# Editing a nanobody against a DUF2513 domain-containing protein

Target, a DUF2513 domain-containing protein from Bacillota: MKLNPDCIRDILLAVEENTGYRKELQISRALPLPEQLQKYDFETVAYHAKQCIMAGLLVKGHPFLRVEIPIADLTPAGHDFLANIRADTNWNRVKQKAKSVGSESLSILIQIASQVITSMLTQLHGF

Starting nanobody, numbered sequentially along the chain: QVQLVESGGGSVQAGGSLRLSCVASGDTSSIIVYGWFRQAPGKEREGVAALRVKDGSKYYADSVKGRFTVSLDNAKNTVYLQMNSLKPEDTALYYCAALAAPRGPSGSFILLMYWGQGTQVTVSA

Structure prediction before any mutation:
Amino acid sequence: MKLNPDCIRDILLAVEENTGYRKELQISRALPLPEQLQKYDFETVAYHAKQCIMAGLLVKGHPFLRVEIPIADLTPAGHDFLANIRADTNWNRVKQKAKSVGSESLSILIQIASQVITSMLTQLHGF
Amino acid sequence: QVQLVESGGGSVQAGGSLRLSCVASGDTSSIIVYGWFRQAPGKEREGVAALRVKDGSKYYADSVKGRFTVSLDNAKNTVYLQMNSLKPEDTALYYCAALAAPRGPSGSFILLMYWGQGTQVTVSA
């Protein structure tokens, strides 16, 4: 499936909102998706959630019964990436830079997101 | 938010019985399934039993069928796990769990799992 960068950010936002101490998010084909994810079908969300887990952005949760996609938390790397892309202005810059280098892979988006924030901090260091 | 507090763990000899209790508080009206999980050292947390609030239907892992019984006192928001014919392999930290489907402001549902701190069950040969 082609990576949808906006689905990645929407998943990280949904996980941040719905996980915490002794609280996990359960994404199932049989039940409605979280509000942030209702614009996507289940297969799209499942694919992108698995990509986030494999990339070390999400902690795999504990399935209740036969839940397909249990998510326990964001990892520290997941929190860092989300912090860099939360604002639409930053996210749009990250996506534009990824397109200009001809790759919107998850690893490239993560790298560019850190670079955008580093560039902003470098500009402020002359203060 | 849902809070769960387990009690009733302890040590018993093989063949013995224990009854675990779990009191739910907070947004208990959003709870659709109660369950019990367990985690032995070095293992993943695994589902043991579940009870659907709507109709009282029950699920058990094959390893505990016929020995364990889940029940609910809905008036007290208390779920129980009766554990009979205990074996050393039942030794684990036991967690109460709740699957909740709260409504957001737009009327959408979110499927959330909560669990408690756990209660230790130790079964000696």

All structures and effects on binding below were computed, not measured.

## 1. G35P and Y59F

The G35P/Y59F variant was predicted to bind far less tightly than the running best, the starting nanobody. G35 in CDR1 had grazed target F64, and Y59 in CDR2 had rested against target L65. The variant could not be placed reliably on the target. Proline may have strained the backbone, but neither edit was tested alone.

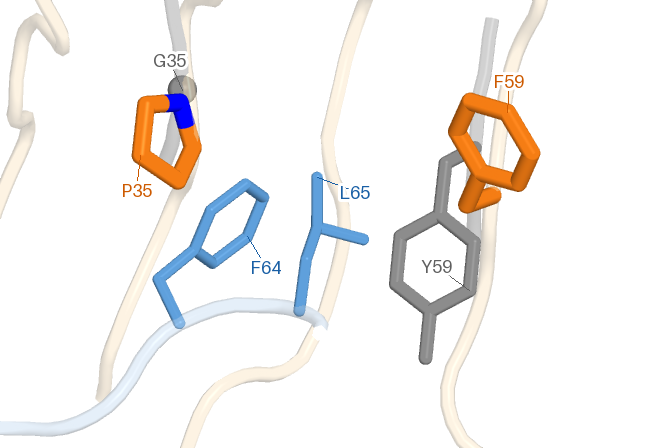
G35P and Y59F near target F64 and L65, with old side chains gray, new ones orange and target residues blue. The close-ups each come from a single predicted structure, whose polar contacts are dashed; the text counts only contacts that most of the models share.

## 2. S106N

On this prediction, S106N made essentially no difference to binding. In CDR3, asparagine kept serine's hydrogen bond to E35, on a target helix, and also leaned against that residue. Either small polar side chain apparently suited the carboxylate. S106 stayed.

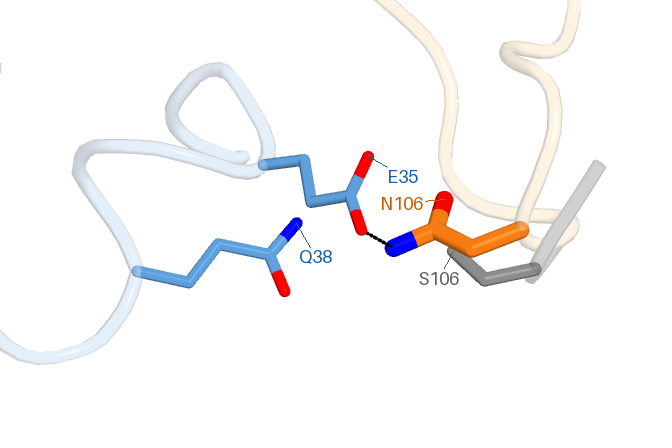
S106N with target E35 and Q38.

## 3. Y34H and A97G

Following Y34H and A97G, the binder was expected to bind more weakly. CDR1 position 34 only brushed target F64 with either side chain. A97 in CDR3 had sat against that ring, which glycine scarcely reached, and binder S106 lost its hydrogen bond to target E35. Removing alanine's methyl group plausibly loosened the fit around F64.

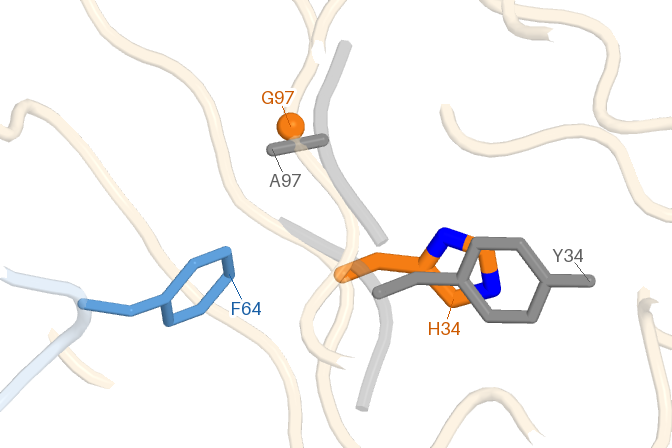
A97G and Y34H beside target F64.

## 4. V33F and L111A

Of the running best and the V33F/L111A variant, the better predicted binder was the variant. In CDR1, F33 met target F64 and L65 as valine had, but with a broader nonpolar surface. In CDR3, A111 gave up leucine's packing against target Q26 while keeping the backbone hydrogen bond to it and the contact with target L31.

Binder A50, L99 and I110 gained contacts with target F64, L31 and P34, respectively, while binder L112 left target K23. The larger ring, a resettled CDR3 or both could explain the gain. Both edits entered the running best.

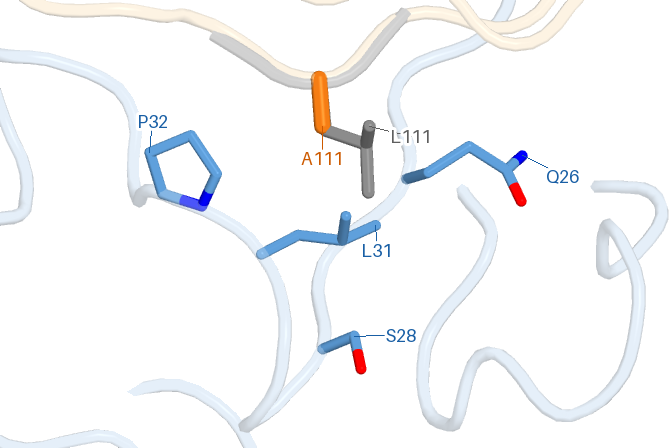
L111A with target Q26, S28, L31 and P32.

## 5. L99V and L112A

With L99V and L112A, predicted binding suffered badly. Binder L99 had bridged target Q26, L31 and F64, and binder L112 had lain against target N18 and L25. No dependable binding arrangement emerged with both CDR3 leucines shortened, perhaps because the smaller side chains could not span those surfaces.

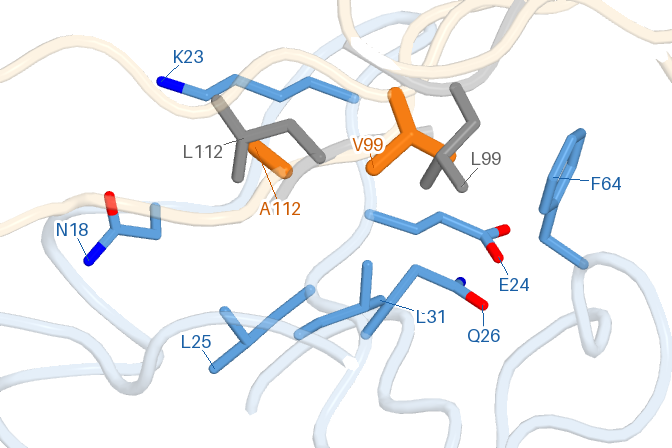
L112A and L99V with target N18, K23, E24, L25, Q26, L31 and F64.

## 6. A111G and Y114R

As for A111G with Y114R, the modelled binder held the target more loosely. G111 kept the backbone bond to target Q26 but lost target L31. R114 in CDR3 still lay against target K23, as tyrosine had, but brought positive charges together.

Binder F109 gained target L25, L33 and P34, whereas binder L99, S106 and S108 lost contacts with target L31, E35 and Q38, respectively. Charge repulsion and a more flexible loop were both plausible costs.

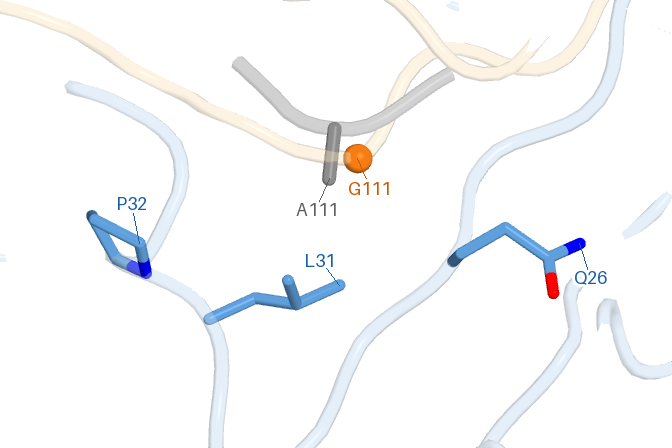
A111G with target Q26, L31 and P32.

## 7. F33V and M113K

The F33V/M113K variant was expected to bind far less tightly than the running best. F33 had covered target F64 and L65. M113 in CDR3 had made a backbone hydrogen bond to target E24 and nestled among target Q26, H62 and F64. The variant's position on the target was uncertain. Since the starting design accommodated V33, a charged lysine in methionine's partly aromatic niche was the likelier cause.

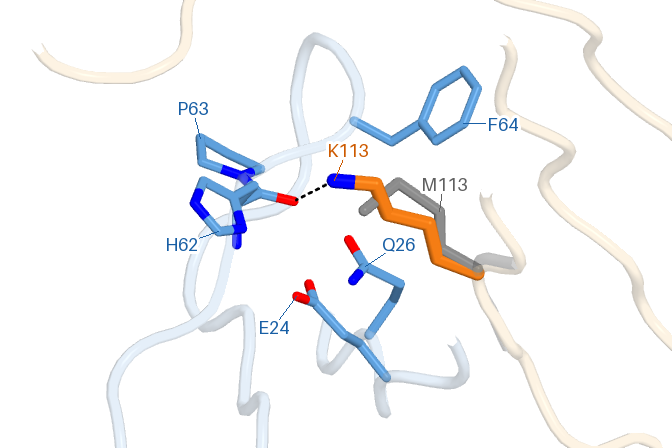
M113K with target E24, Q26, H62, P63 and F64.

## 8. L99N

On this prediction, L99N made binding much weaker. Asparagine still touched target F64 but lost leucine's contacts with target Q26 and L31. This lone edit exchanged side chains of similar size, suggesting that the site needed leucine's nonpolar character and shape, and was poorly served by an amide.

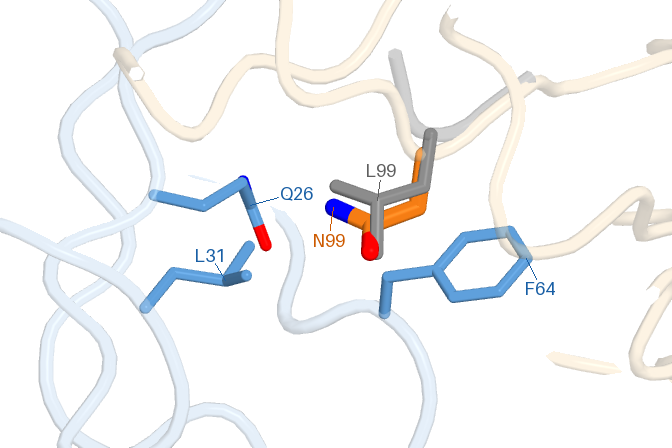
L99N with target Q26, L31 and F64.

## 9. P105S and L112Y

Following P105S and L112Y, computed binding was far weaker. CDR3 position 105 remained marginal, skimming target E17 as proline and target E35 as serine. Y112 hydrogen-bonded to target N18 and touched target K23, but lost target L25, and binder L99 slipped off target L31. The new bond evidently did not compensate for the lost nonpolar packing, although removing proline may also have loosened the loop.

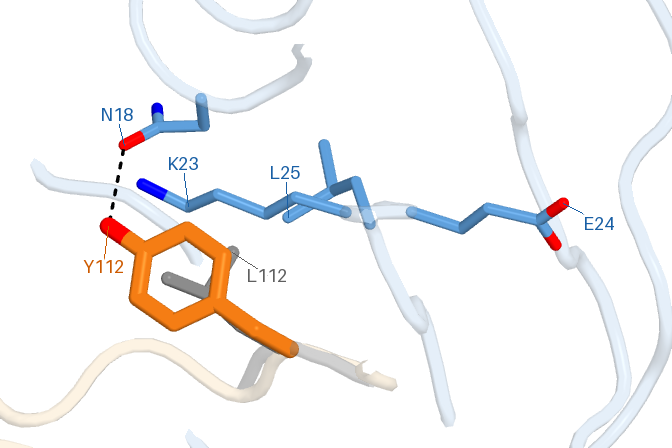
L112Y with target N18, K23, E24 and L25.

## 10. A97E and L99Y

Between the running best and the A97E/L99Y variant, the prediction strongly favored the running best. Both original residues had touched target F64, with L99 also reaching target Q26 and L31. The variant yielded no trustworthy complex. A carboxylate beside F64, a bulky tyrosine in leucine's place, or both could have disrupted the fit.

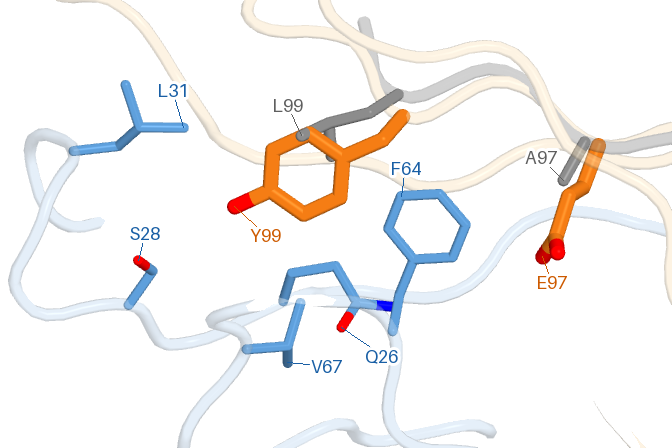
L99Y and A97E with target Q26, S28, L31, F64 and V67.

## 11. Y34G

In the case of Y34G, predicted binding was about unchanged. Position 34 made only glancing contact with target F64 before and after, so its ring seemed to add little to the interface. That pointed toward A97G as the cost in variant 3, though histidine was never tested alone. Y34 stayed.

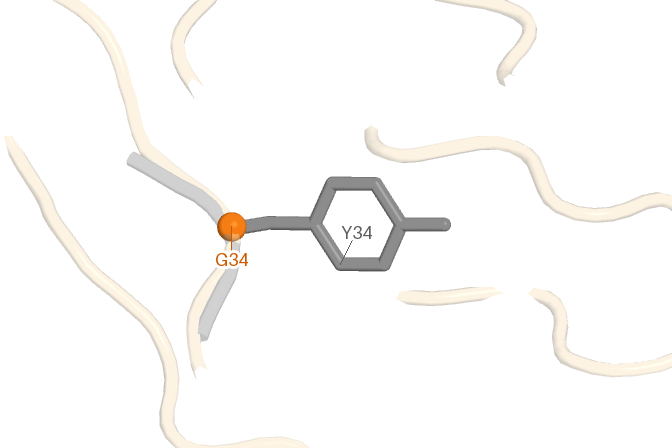
Y34G, with no target residue close enough to be drawn.

## 12. I32L and F109S

With I32L and F109S, the modelled binder held the target about as tightly as the running best. CDR1 position 32 went from brushing target L31 to having no consistent contact. In CDR3, S109 still met target P32, suggesting that an aromatic ring was unnecessary there. Neither edit was kept.

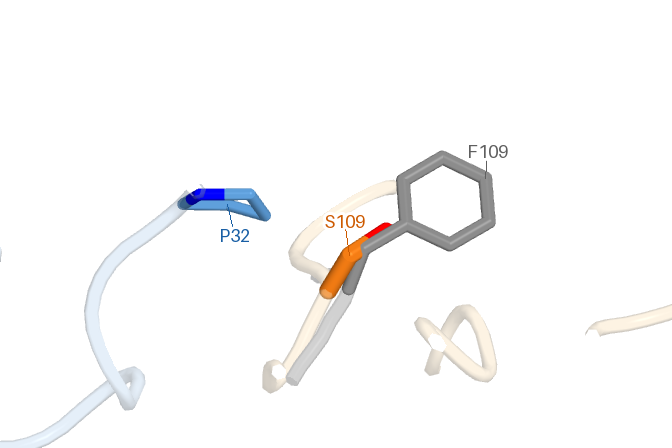
F109S beside target P32.

## 13. F109L and I110V

The F109L/I110V variant was predicted to bind more tightly than the running best. L109 kept the contact with target P32. Its neighbor V110 kept target P34 but lost target N18, and binder S108 lost its hydrogen bond to target Q38. The contacts did not explain the improvement, though smaller aliphatic side chains may have fitted this proline-rich target loop more easily. Both edits were carried forward.

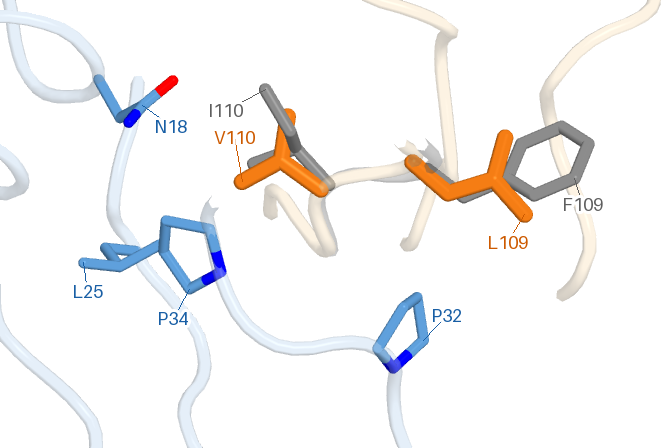
I110V and F109L with target N18, L25, P32 and P34.

## 14. A111R and L112V

On this prediction, A111R with L112V made binding weaker. R111 retained the backbone bond to target Q26 and the contact with target L31, and reached target P32. V112 kept target K23 but lost target N18 and L25. Binder L99 also parted from target L31, and binder L109 from target P32. Arginine may have crowded these neighbors, while valine seemed too short to replace leucine.

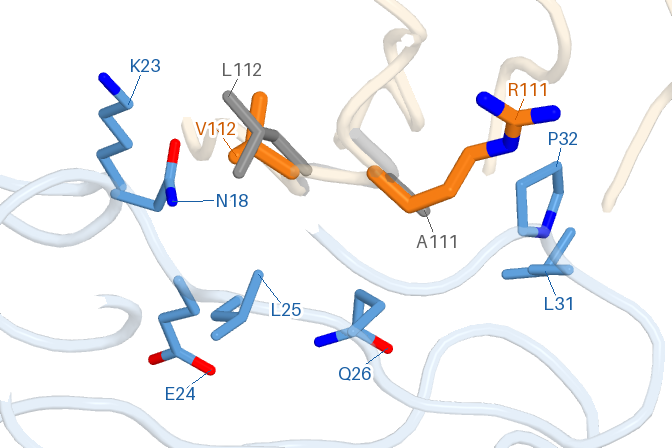
A111R and L112V with target N18, K23, E24, L25, Q26, L31 and P32.

## 15. A97V and L112P

Following A97V and L112P, the binder was expected to bind far more weakly. V97 touched target F64 as alanine had. P112 kept only target K23, losing target N18 and L25. Proline could also have distorted the backbone between binder residues 111 and 113, which both bonded to the target strand, though crowding by V97 could not be excluded.

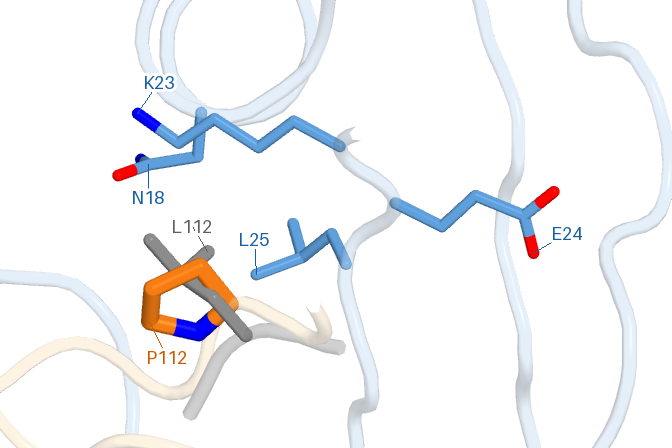
L112P with target N18, K23, E24 and L25.

## 16. A101V

Of the running best and the A101V variant, the better predicted binder was the variant. A101 in CDR3 had made no lasting contact with the target, whereas valine reached target P32. Its extra methyl groups probably added nonpolar packing against the proline ring. The edit joined the running best.

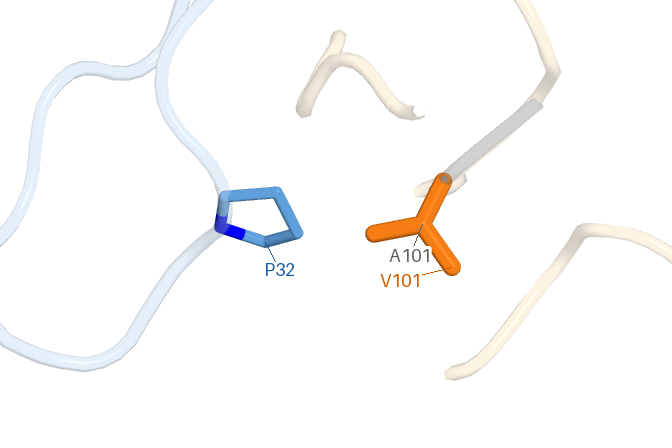
A101V beside target P32.

## 17. A111G and M113F

With A111G and M113F, computed binding suffered greatly. The backbone bonds to target Q26 and E24 survived, but G111 lost target L31. F113 kept target Q26 and F64 while trading target H62 for packing against E24.

Binder W115 gained target K23, but binder F33 and F37 lost target F64, and binder Y59 lost target L65. A rigid ring in place of flexible methionine may have pushed that target loop away, although glycine's share was not isolated.

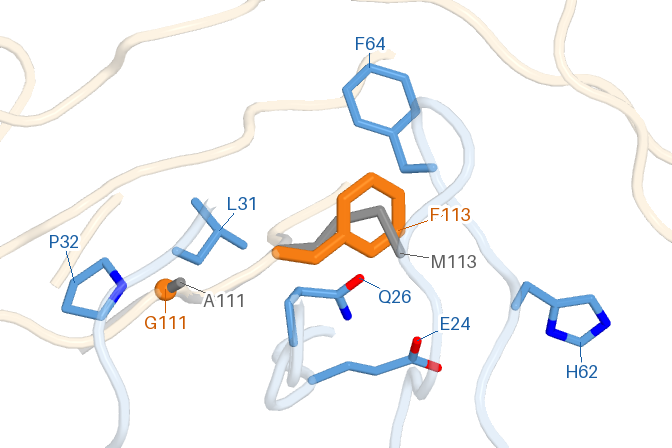
M113F and A111G with target E24, Q26, L31, P32, H62 and F64.

## What the predictions favor

The best design overall was variant 16, carrying V33F, A101V, F109L, I110V and L111A. It was predicted to bind far better than the start, with a confidently modelled interface.

Final sequence: QVQLVESGGGSVQAGGSLRLSCVASGDTSSIIFYGWFRQAPGKEREGVAALRVKDGSKYYADSVKGRFTVSLDNAKNTVYLQMNSLKPEDTALYYCAALAVPRGPSGSLVALMYWGQGTQVTVSA

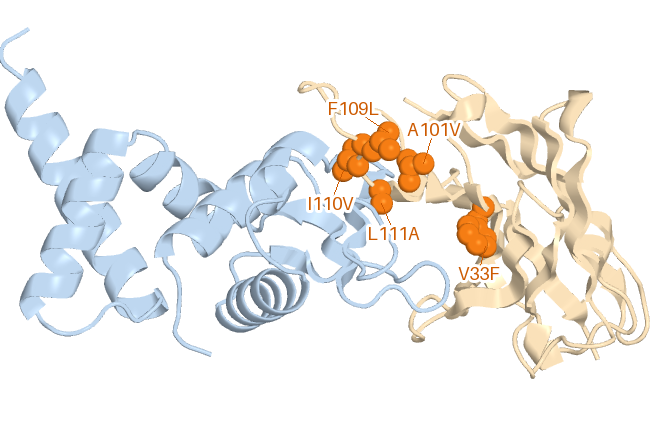
The final complex, with the target pale blue, the binder pale orange and side chains that differ from the start as orange spheres.

The predictions favored a binder that ran alongside the target's K23–Q26 strand, with backbone hydrogen bonds from A111, M113 and framework W115 to target Q26, E24 and R22, respectively. Backbone pairing alone was not enough, and the side chains had to fit. Small alanine suited position 111, leucine at 112 covered target N18, K23 and L25, and flexible methionine at 113 fitted among target Q26, H62 and F64.

Target F64 and L65 called for nonpolar and aromatic cover, supplied by binder F33, F37, A50, Y59 and L99. Leucine at 99, which also reached target Q26 and L31, had the clearest support from a single edit. Target P32 and P34 favored modest aliphatic side chains at binder positions 101, 109 and 110. Serine or asparagine served at 106 opposite target E35, while the side chain at 34 and the bond from binder S108 to target Q38 appeared dispensable.

The predictions argued most directly against a polar amide at binder position 99. On the weaker evidence of paired edits, they also disfavored replacing A97 or L112, other substitutions at 99, glycine or arginine at 111, lysine or phenylalanine at 113, proline at 35, and a positive charge at 114 beside target K23.